The binder in these trials, a nanobody, covers a surface of the quinol monooxygenase YgiN (from Bacteroidota) where helices lie beside a β-strand and the loop leading into it. The surface mixes exposed hydrophobic side chains with charged residues and accessible backbone groups. All structures and effects on binding described here are computed, not measured.

Target sequence: MNTPLYVFAKFHCQADKVKEMKALLQEFITETLANEEGCITYTYLQSTEDETLFTSLEIWQNSEVEAAHWEMEHMKRLLAKLPEVADGDAEITKYTRA

Starting nanobody: QVQLVESGGGLVQAGDSLRLSCAASGRTSSIMEMAWFRQAPGKEREFVAAIIWPSDYTYYADSVRGRFTISKDNAKNTVNLRMNSLKSEDTAIYYCAAARKISLNYGGDESSYDYWGQGTQVTVSS

The predicted pose of the binder on its target:
């Protein structure tokens, strides 16, 4: 049975790198939607209170396709760029519908 | 709560290889990243290697890159450190660590890790 998985990755960018982070996040969106069949929704949101704070908003058909997402070549390439713009760690939380 | 137990430490000669293992138990589904740190006598604990759990993405301290390999075994909830071409400078207590967060700068910041093992001694004699 397919059980959709909802995922949020919360993180900050460096204070002077907001524009660069947004550009990099757009690459994540474009590549994920173009290459990952099991991805239902994949986008990033910016906090209205703190411009350096972001979260992903992800919906996957099931946990298996979400796990495969991490192994994709575009993910490996784009994750390697994160140190130039990110500040700190990403907090990942996962949910299923209540 | 997550518990981490290291194994595989010991006394070896320079140039030898050694494999460390770290078994995780408890609420392991919360683990997003695992790492090895080490502390030599009289020094601060330093980062060695990490693996981002979902992706198998790995990163290393410069001093061990090319000689050490971190890997995981999902079925056993273990992370391994294969150490080749050991040097006397690698002598240290090696600690396994786990985090509920994923590093985005790959800097190996010790404060990012929530759970720690008790450590295993590695001694490299010349």
């Amino acid at each position: 049975m397919n059980t959709p998985l909802y995922v949020f990755a919360k993180f900050h960018c460096q204070a002077d790198k907001v524009k660069e982070m947004k550009a990099l996040l757009q690459e994540f969106i474009t590549e994920t939607l173009a290459n990952e069949e099991g991805c239902i929704t994949y986008t990033y949101l910016q906090s209205t209170e703190d411009e350096t704070l972001f979260t992903s908003l992800e919906i996957w058909q099931n946990s298996e396709v979400e796990a495969a997402h991490w192994e994709m070549e575009h993910m490996k390439r784009l994750l390697a760029k994160l140190p130039e713009v990110a500040d700190g760690d990403a907090e990942i939380t996962k949910y299923t519908r209540a | 709560q997550v518990q981490l137990v290291e194994s595989g430490g010991g006394l070896v000669q320079a140039g030898d290889s050694l494999r460390l293992s770290c078994a995780a138990s408890g609420r392991t589904s919360s683990i997003m990243e695992m790492a090895w740190f080490r502390q030599a006598p009289g020094k601060e604990r330093e980062f060695v290697a990490a693996i981002i759990w979902p992706s198998d993405y790995t990163y290393y301290a410069d001093s061990v890159r090319g000689r050490f390999t971190i890997s995981k075994d999902n079925a056993k909830n273990t992370v391994n450190l294969r150490m080749n071409s050991l040097k006397s400078e690698d002598t240290a207590i090696y600690y396994c660590a786990a985090a509920r967060k994923i590093s985005l700068n790959y800097g190996g910041d010790e404060s990012s890790y929530d759970y720690w093992g008790q450590g295993t001694q590695v001694t490299v004699s010349s």

Residues are numbered sequentially along each chain, not by an antibody scheme. In the starting model, the binder's CDR2 rests on the target's helical W70, CDR1 touches the target's I92, and CDR3 runs along target residues G88 to I92 and reaches L79 and P83. Each trial is compared with the baseline, the best design up to that point.

The first trial, P54→L in CDR2, is predicted to weaken binding. The binder's proline packs against the target's W70, whereas the leucine variant has no reliably modelled pose. Leucine is also hydrophobic, so the loss may reflect proline's compact shape or its restraint of the loop backbone.

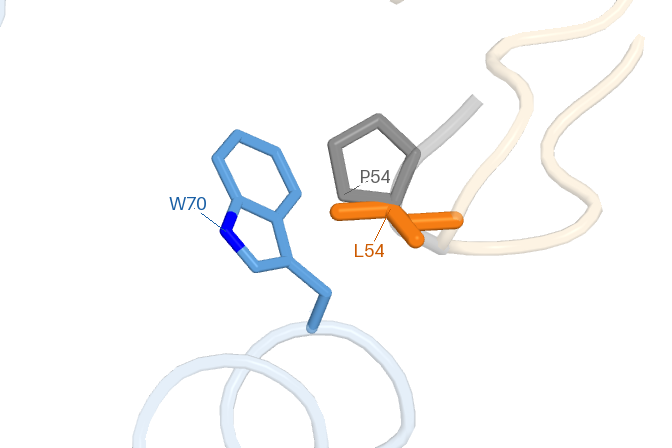
P54→L beside the target's W70, with the old side chain gray, the new one orange and target residues blue. Only one of the repeated predictions is pictured each time, with dashes for its possible hydrogen bonds; the description keeps to bonds found in a majority of the models.

Trial 2 combines P54→I with S112→N in CDR3 and is predicted to be deleterious. In the baseline, P54 contacts the target's W70 and S112 donates a hydrogen bond to the target's D89. The variant cannot be placed with confidence, and the cost cannot be divided between the two mutations.

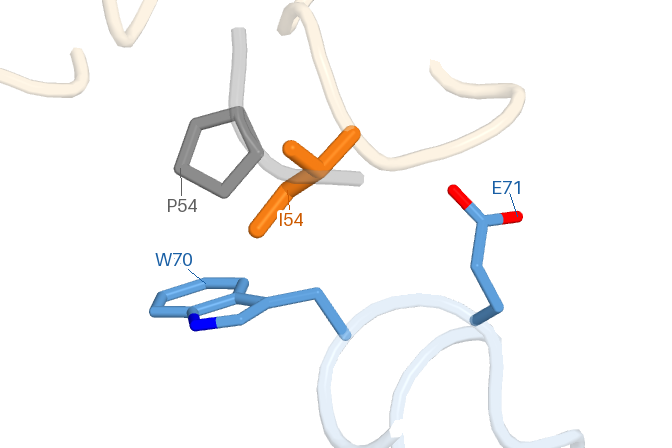
P54→I with the target's W70 and E71.

In trial 3, Y106→W in CDR3 is expected to weaken binding. The tyrosine packs on the target's L79 and P83 and hydrogen bonds to the L79 backbone. The variant's pose is uncertain, but tryptophan is bulkier and lacks the hydroxyl, so it may be unable to combine these two roles.

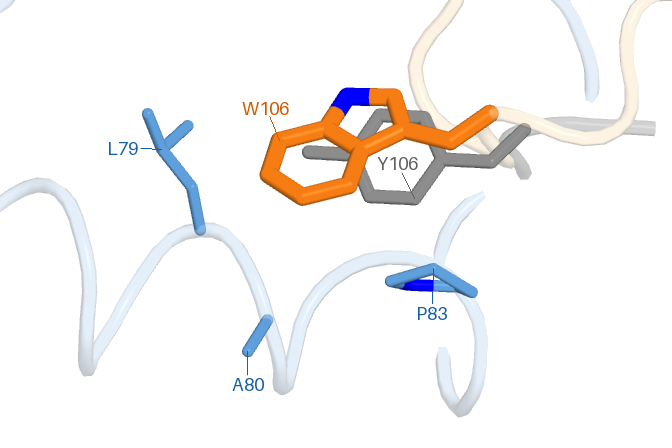
Y106→W with the target's L79, A80 and P83.

Trial 4 makes Y57→E in CDR2, with a deleterious predicted effect. The tyrosine only grazes the target's K76 and A80, and no dependable pose emerges for the glutamate. Such light contacts do not explain the loss, although the nearby lysine evidently does not make an acid favorable here.

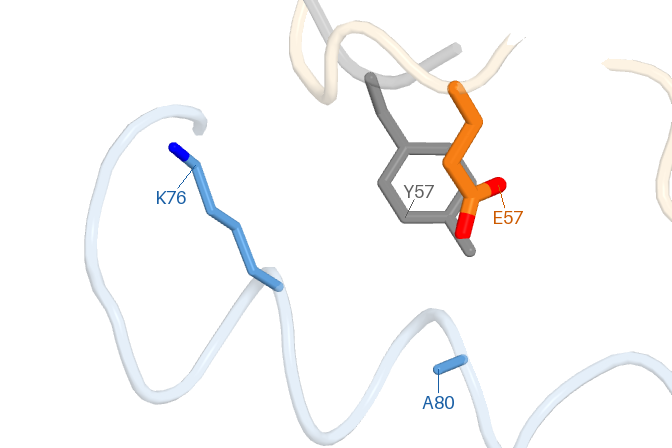
Y57→E with the target's K76 and A80.

L104→G, the CDR3 mutation of trial 5, is predicted to weaken binding. The leucine packs against the target's F11, A86, D89 and A90, while its backbone hydrogen bonds to that of G88. Glycine removes the side chain and adds flexibility, which plausibly accounts for the lack of a well-defined complex.

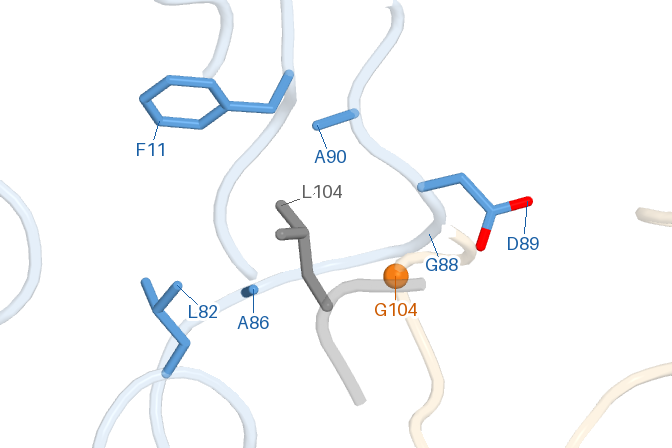
L104→G laid onto the earlier design's pose, with the target's F11, A86, G88, D89 and A90.

Trial 6 tests the neighboring S103→F, which is predicted to be deleterious. The serine makes only marginal contact with the target's G88 and D89, and the variant's placement is unreliable. A large nonpolar ring may fit poorly beside this polar stretch.

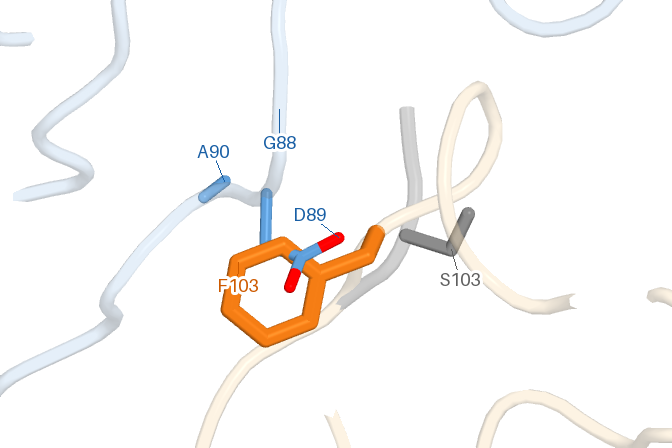
S103→F laid onto the earlier design's pose, with the target's G88, D89 and A90.

Trial 7 pairs M32→Y in CDR1 with D56→N in CDR2 and is predicted to strengthen binding greatly. The tyrosine keeps the methionine's packing on the target's I92 and adds a hydrogen bond to K94. The binder's D56 lies close to the target's E71, a pairing of like charges, whereas the neutral asparagine merely brushes it. Either the new bond or relief of repulsion could supply the gain. Both mutations enter the baseline.

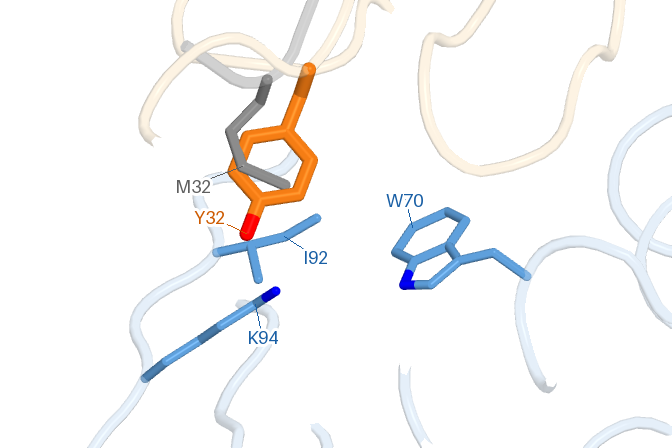
M32→Y with the target's W70, I92 and K94.

In trial 8, I102→H in CDR3 is predicted to be strongly deleterious. The isoleucine packs on the target's W70 and I92 and forms a backbone-to-backbone hydrogen bond with A90. The histidine variant yields no trustworthy pose, and a flat, polar ring probably suits this hydrophobic site poorly.

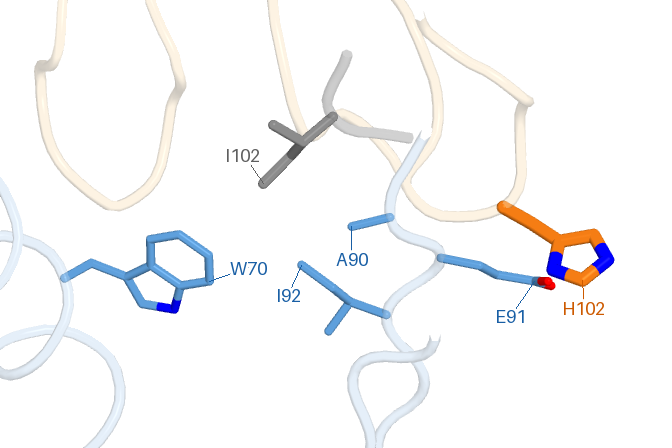
I102→H laid onto the earlier design's pose, with the target's W70, A90, E91 and I92.

Trial 9 introduces P54→R and S112→K, and predicted binding weakens sharply. The baseline's P54 still rests on the target's W70, while S112 now only skims D89. No convincing complex is modelled, so nothing suggests that the added positive charges pair usefully with the target's acids. The loss of proline may contribute again.

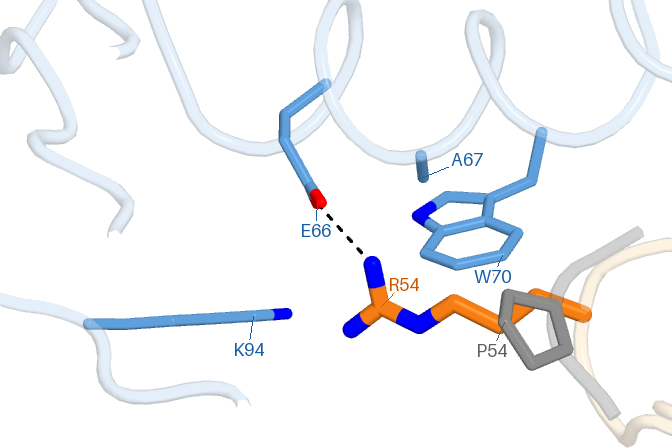
P54→R with the target's E66, A67, W70 and K94.

Y57→S and S112→D, combined in trial 10, are predicted to be highly deleterious. In this baseline the tyrosine packs on the target's L79 and A80, which serine is probably too short to cover. The aspartate would put a negative charge near the target's D89. Either could be costly, and the variant's pose is too uncertain to distinguish them.

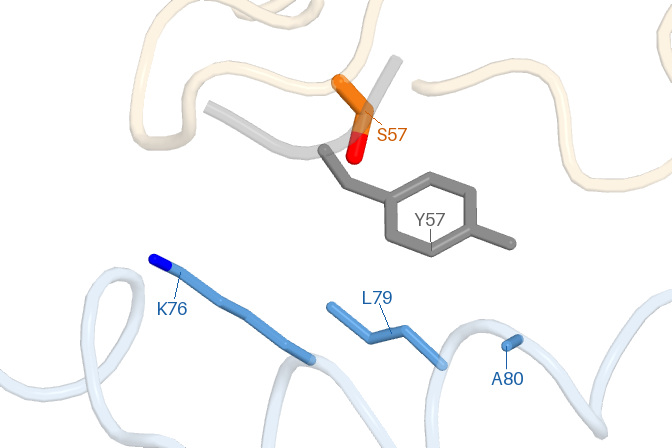
Y57→S with the target's K76, L79 and A80.

Trial 11, P54→Y with I102→L, is predicted to weaken binding markedly. The tyrosine still contacts the target's W70, and the leucine keeps isoleucine's contacts with W70, I92 and the A90 backbone. Elsewhere, the binder's Y32 gains packing on the target's K94, while its Y57 leaves L79. These small shifts do not readily explain so large a loss.

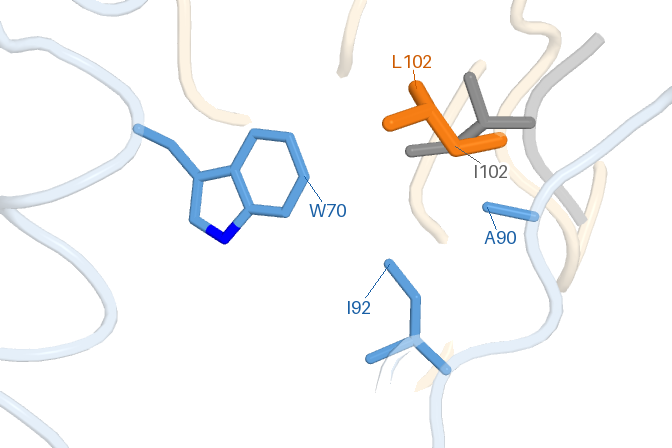
I102→L with the target's W70, A90 and I92.

In trial 12, P54→M alone is also predicted to be strongly deleterious. Methionine stays against the target's W70, and the same shifts recur: the binder's Y32 packs on K94 and its Y57 loses L79. Touching W70 is therefore not sufficient. Every replacement tried at position 54 is larger and less constrained than proline, and may alter how CDR2 sits on the helices.

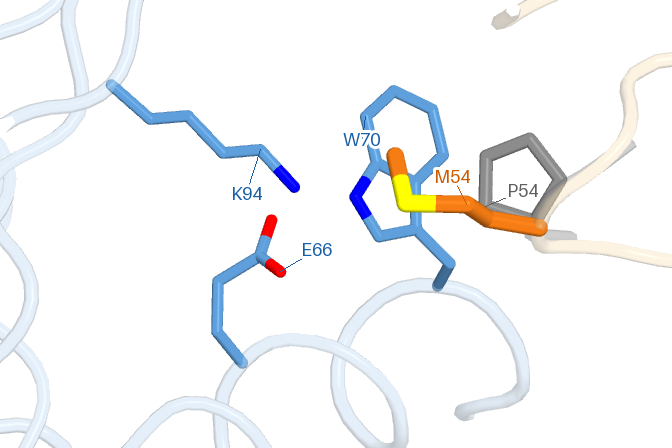
P54→M with the target's E66, W70 and K94.

Trial 13 combines the reversion Y32→M with S103→N and is predicted to be neutral. Methionine packs on the target's W70 and I92 but loses the hydrogen bond to K94, and asparagine, like serine, scarcely contacts G88 and D89. The binder's N105 gains hydrogen bonds to the backbones of A86 and G88, its I52 gains W70, and its L104 loses D89. Gains and losses may cancel, or D56→N may have supplied much of the benefit in trial 7. The baseline is unchanged.

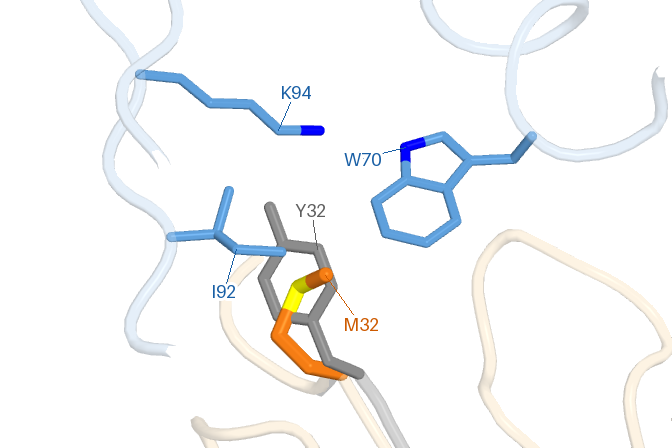
Y32→M with the target's W70, I92 and K94.

Trial 14 joins K101→R in CDR3 to S103→N, a combination predicted to be beneficial. The lysine packs on the target's D89 and E91, and the arginine on D89 alone. N103 remains peripheral, but the binder's N105 again bonds to the A86 and G88 backbones as L104 loses D89. Because this rearrangement accompanies S103→N in both trials, the asparagine may act indirectly, by shaping CDR3. Neither mutation is isolated, and both are carried forward.

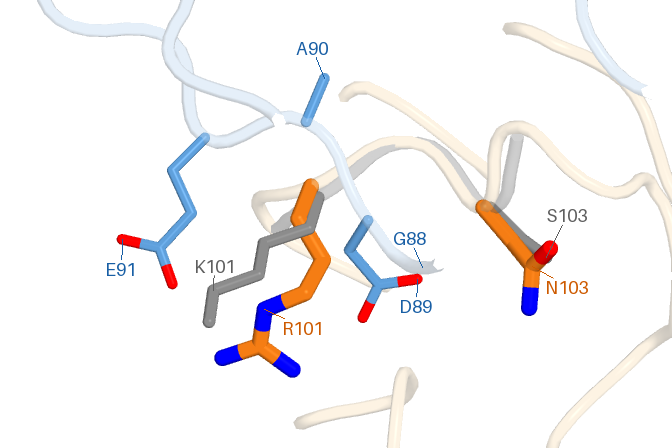
K101→R and S103→N with the target's G88, D89, A90 and E91.

S55→A in CDR2, tested in trial 15, is predicted to strengthen binding. Both residues pack on the target's W70, and the only other change is that the binder's Y57 loses contact with A80. The contacts offer no clear explanation, though a methyl group may suit the indole surface better than a hydroxyl with no partner on the target. A55 joins the baseline.

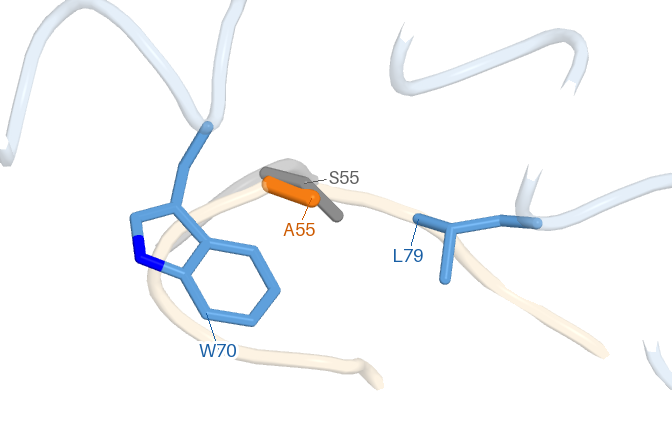
S55→A with the target's W70 and L79.

Trial 16 makes Y32→E and the reversion A55→S, with a large predicted weakening of binding. The tyrosine in this baseline packs on the target's W70 and I92 and hydrogen bonds to K94. Glutamate keeps only I92 and forms no salt bridge with the lysine. S55 still contacts W70, as the binder's I52 now does. The reversion undoes the preceding gain, and a charge beside hydrophobic residues probably adds to the cost.

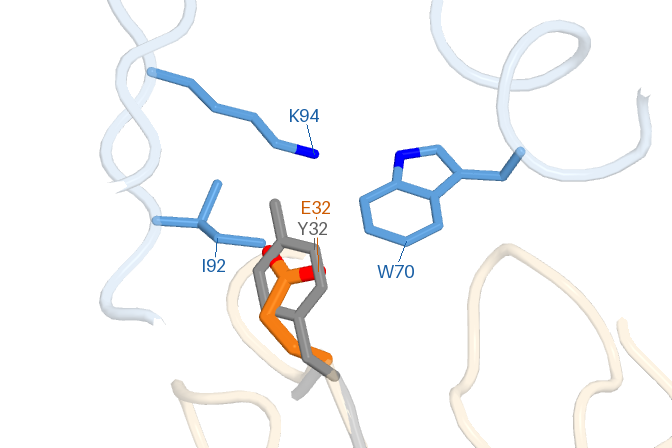
Y32→E with the target's W70, I92 and K94.

In trial 17, N105→Y with Y106→W is predicted to be severely deleterious. These adjacent CDR3 residues hydrogen bond to the target's backbone, N105 at A86 and G88 and Y106 at L79, and Y106 also covers L79 and P83. The variant has no credible pose. Y106→W was already unfavorable alone, so the share due to N105→Y is unknown.

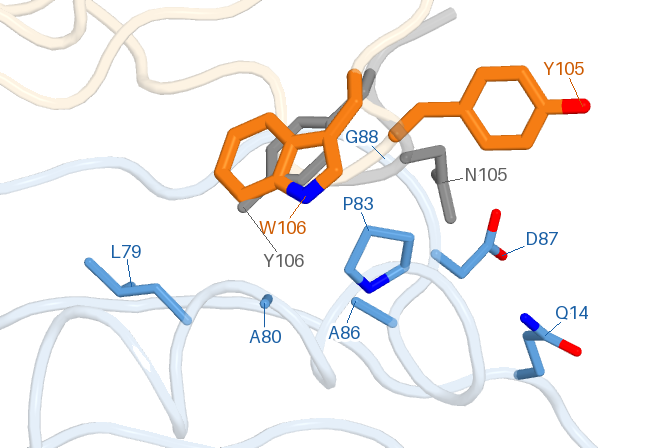
N105→Y and Y106→W with the target's L79, P83, A86, D87 and G88.

Trial 18, R101→Q with I102→V, is predicted to weaken binding. In the current baseline the arginine forms a salt bridge with the target's D89, while neutral glutamine only packs there. Valine retains the backbone hydrogen bond to A90 but, one carbon smaller than isoleucine, no longer packs on W70 or I92. Both losses are plausible causes.

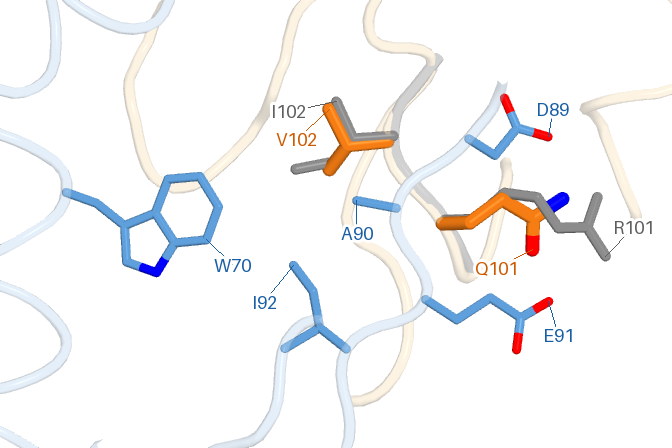
R101→Q and I102→V with the target's W70, D89, A90 and I92.

A55→Y in trial 19 is predicted to be strongly deleterious. The tyrosine keeps alanine's contact with the target's W70 and extends to L79. However, the binder's Y57 and Y106 both lose their packing on L79, and Y106 also loses its hydrogen bond there. New contacts from the binder's L104 to D89 and from its N105 to the P83 backbone do not compensate. The large ring appears to displace better-placed neighbors.

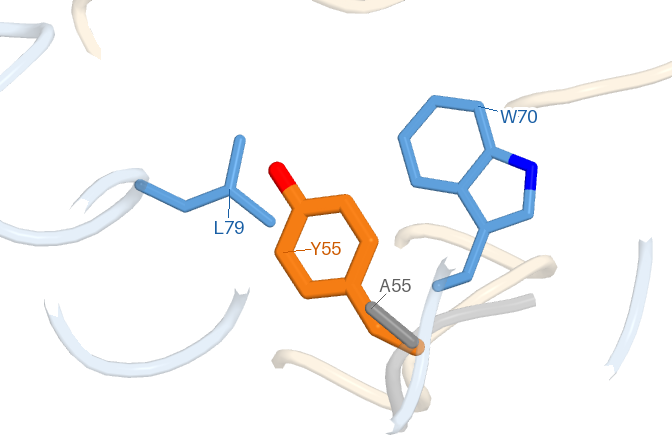
A55→Y with the target's W70 and L79.

The best design overall is that of trial 15, carrying M32→Y, S55→A, D56→N, K101→R and S103→N. Its interface is modelled with confidence, and it is predicted to bind far more strongly than the starting nanobody.

Final sequence: QVQLVESGGGLVQAGDSLRLSCAASGRTSSIYEMAWFRQAPGKEREFVAAIIWPANYTYYADSVRGRFTISKDNAKNTVNLRMNSLKSEDTAIYYCAAARRINLNYGGDESSYDYWGQGTQVTVSS

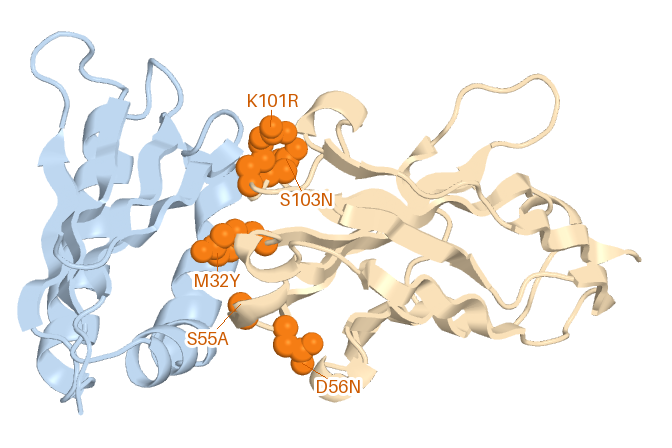
The final complex, with the target pale blue, the binder pale orange and side chains that differ from the start as orange spheres.

The predictions favor a binder that covers the target's W70 and I92 with closely fitted, uncharged side chains: proline at 54, alanine at 55, isoleucine at 102 and tyrosine at 32, which also reaches the target's K94, although methionine may serve there. The binder's L104 supplies hydrophobic packing on F11, A86 and A90, while its I52, Y57 and Y106 gather around L79. Hydrogen bonds from binder positions 102, 104, 105 and 106 to the target's backbone anchor CDR3, with a modest polar residue favored at 103.

Near the target's acids, the favored design has a neutral residue at 56 beside E71, and arginine at 101 and serine at 112 against D89, though these choices were tested only in combinations. The predictions argue against replacing P54, adding bulky rings at 55 or 103, enlarging Y106, removing the L104 side chain, putting a polar ring at 102, or placing acids at 32 or 57 merely because a target lysine is nearby.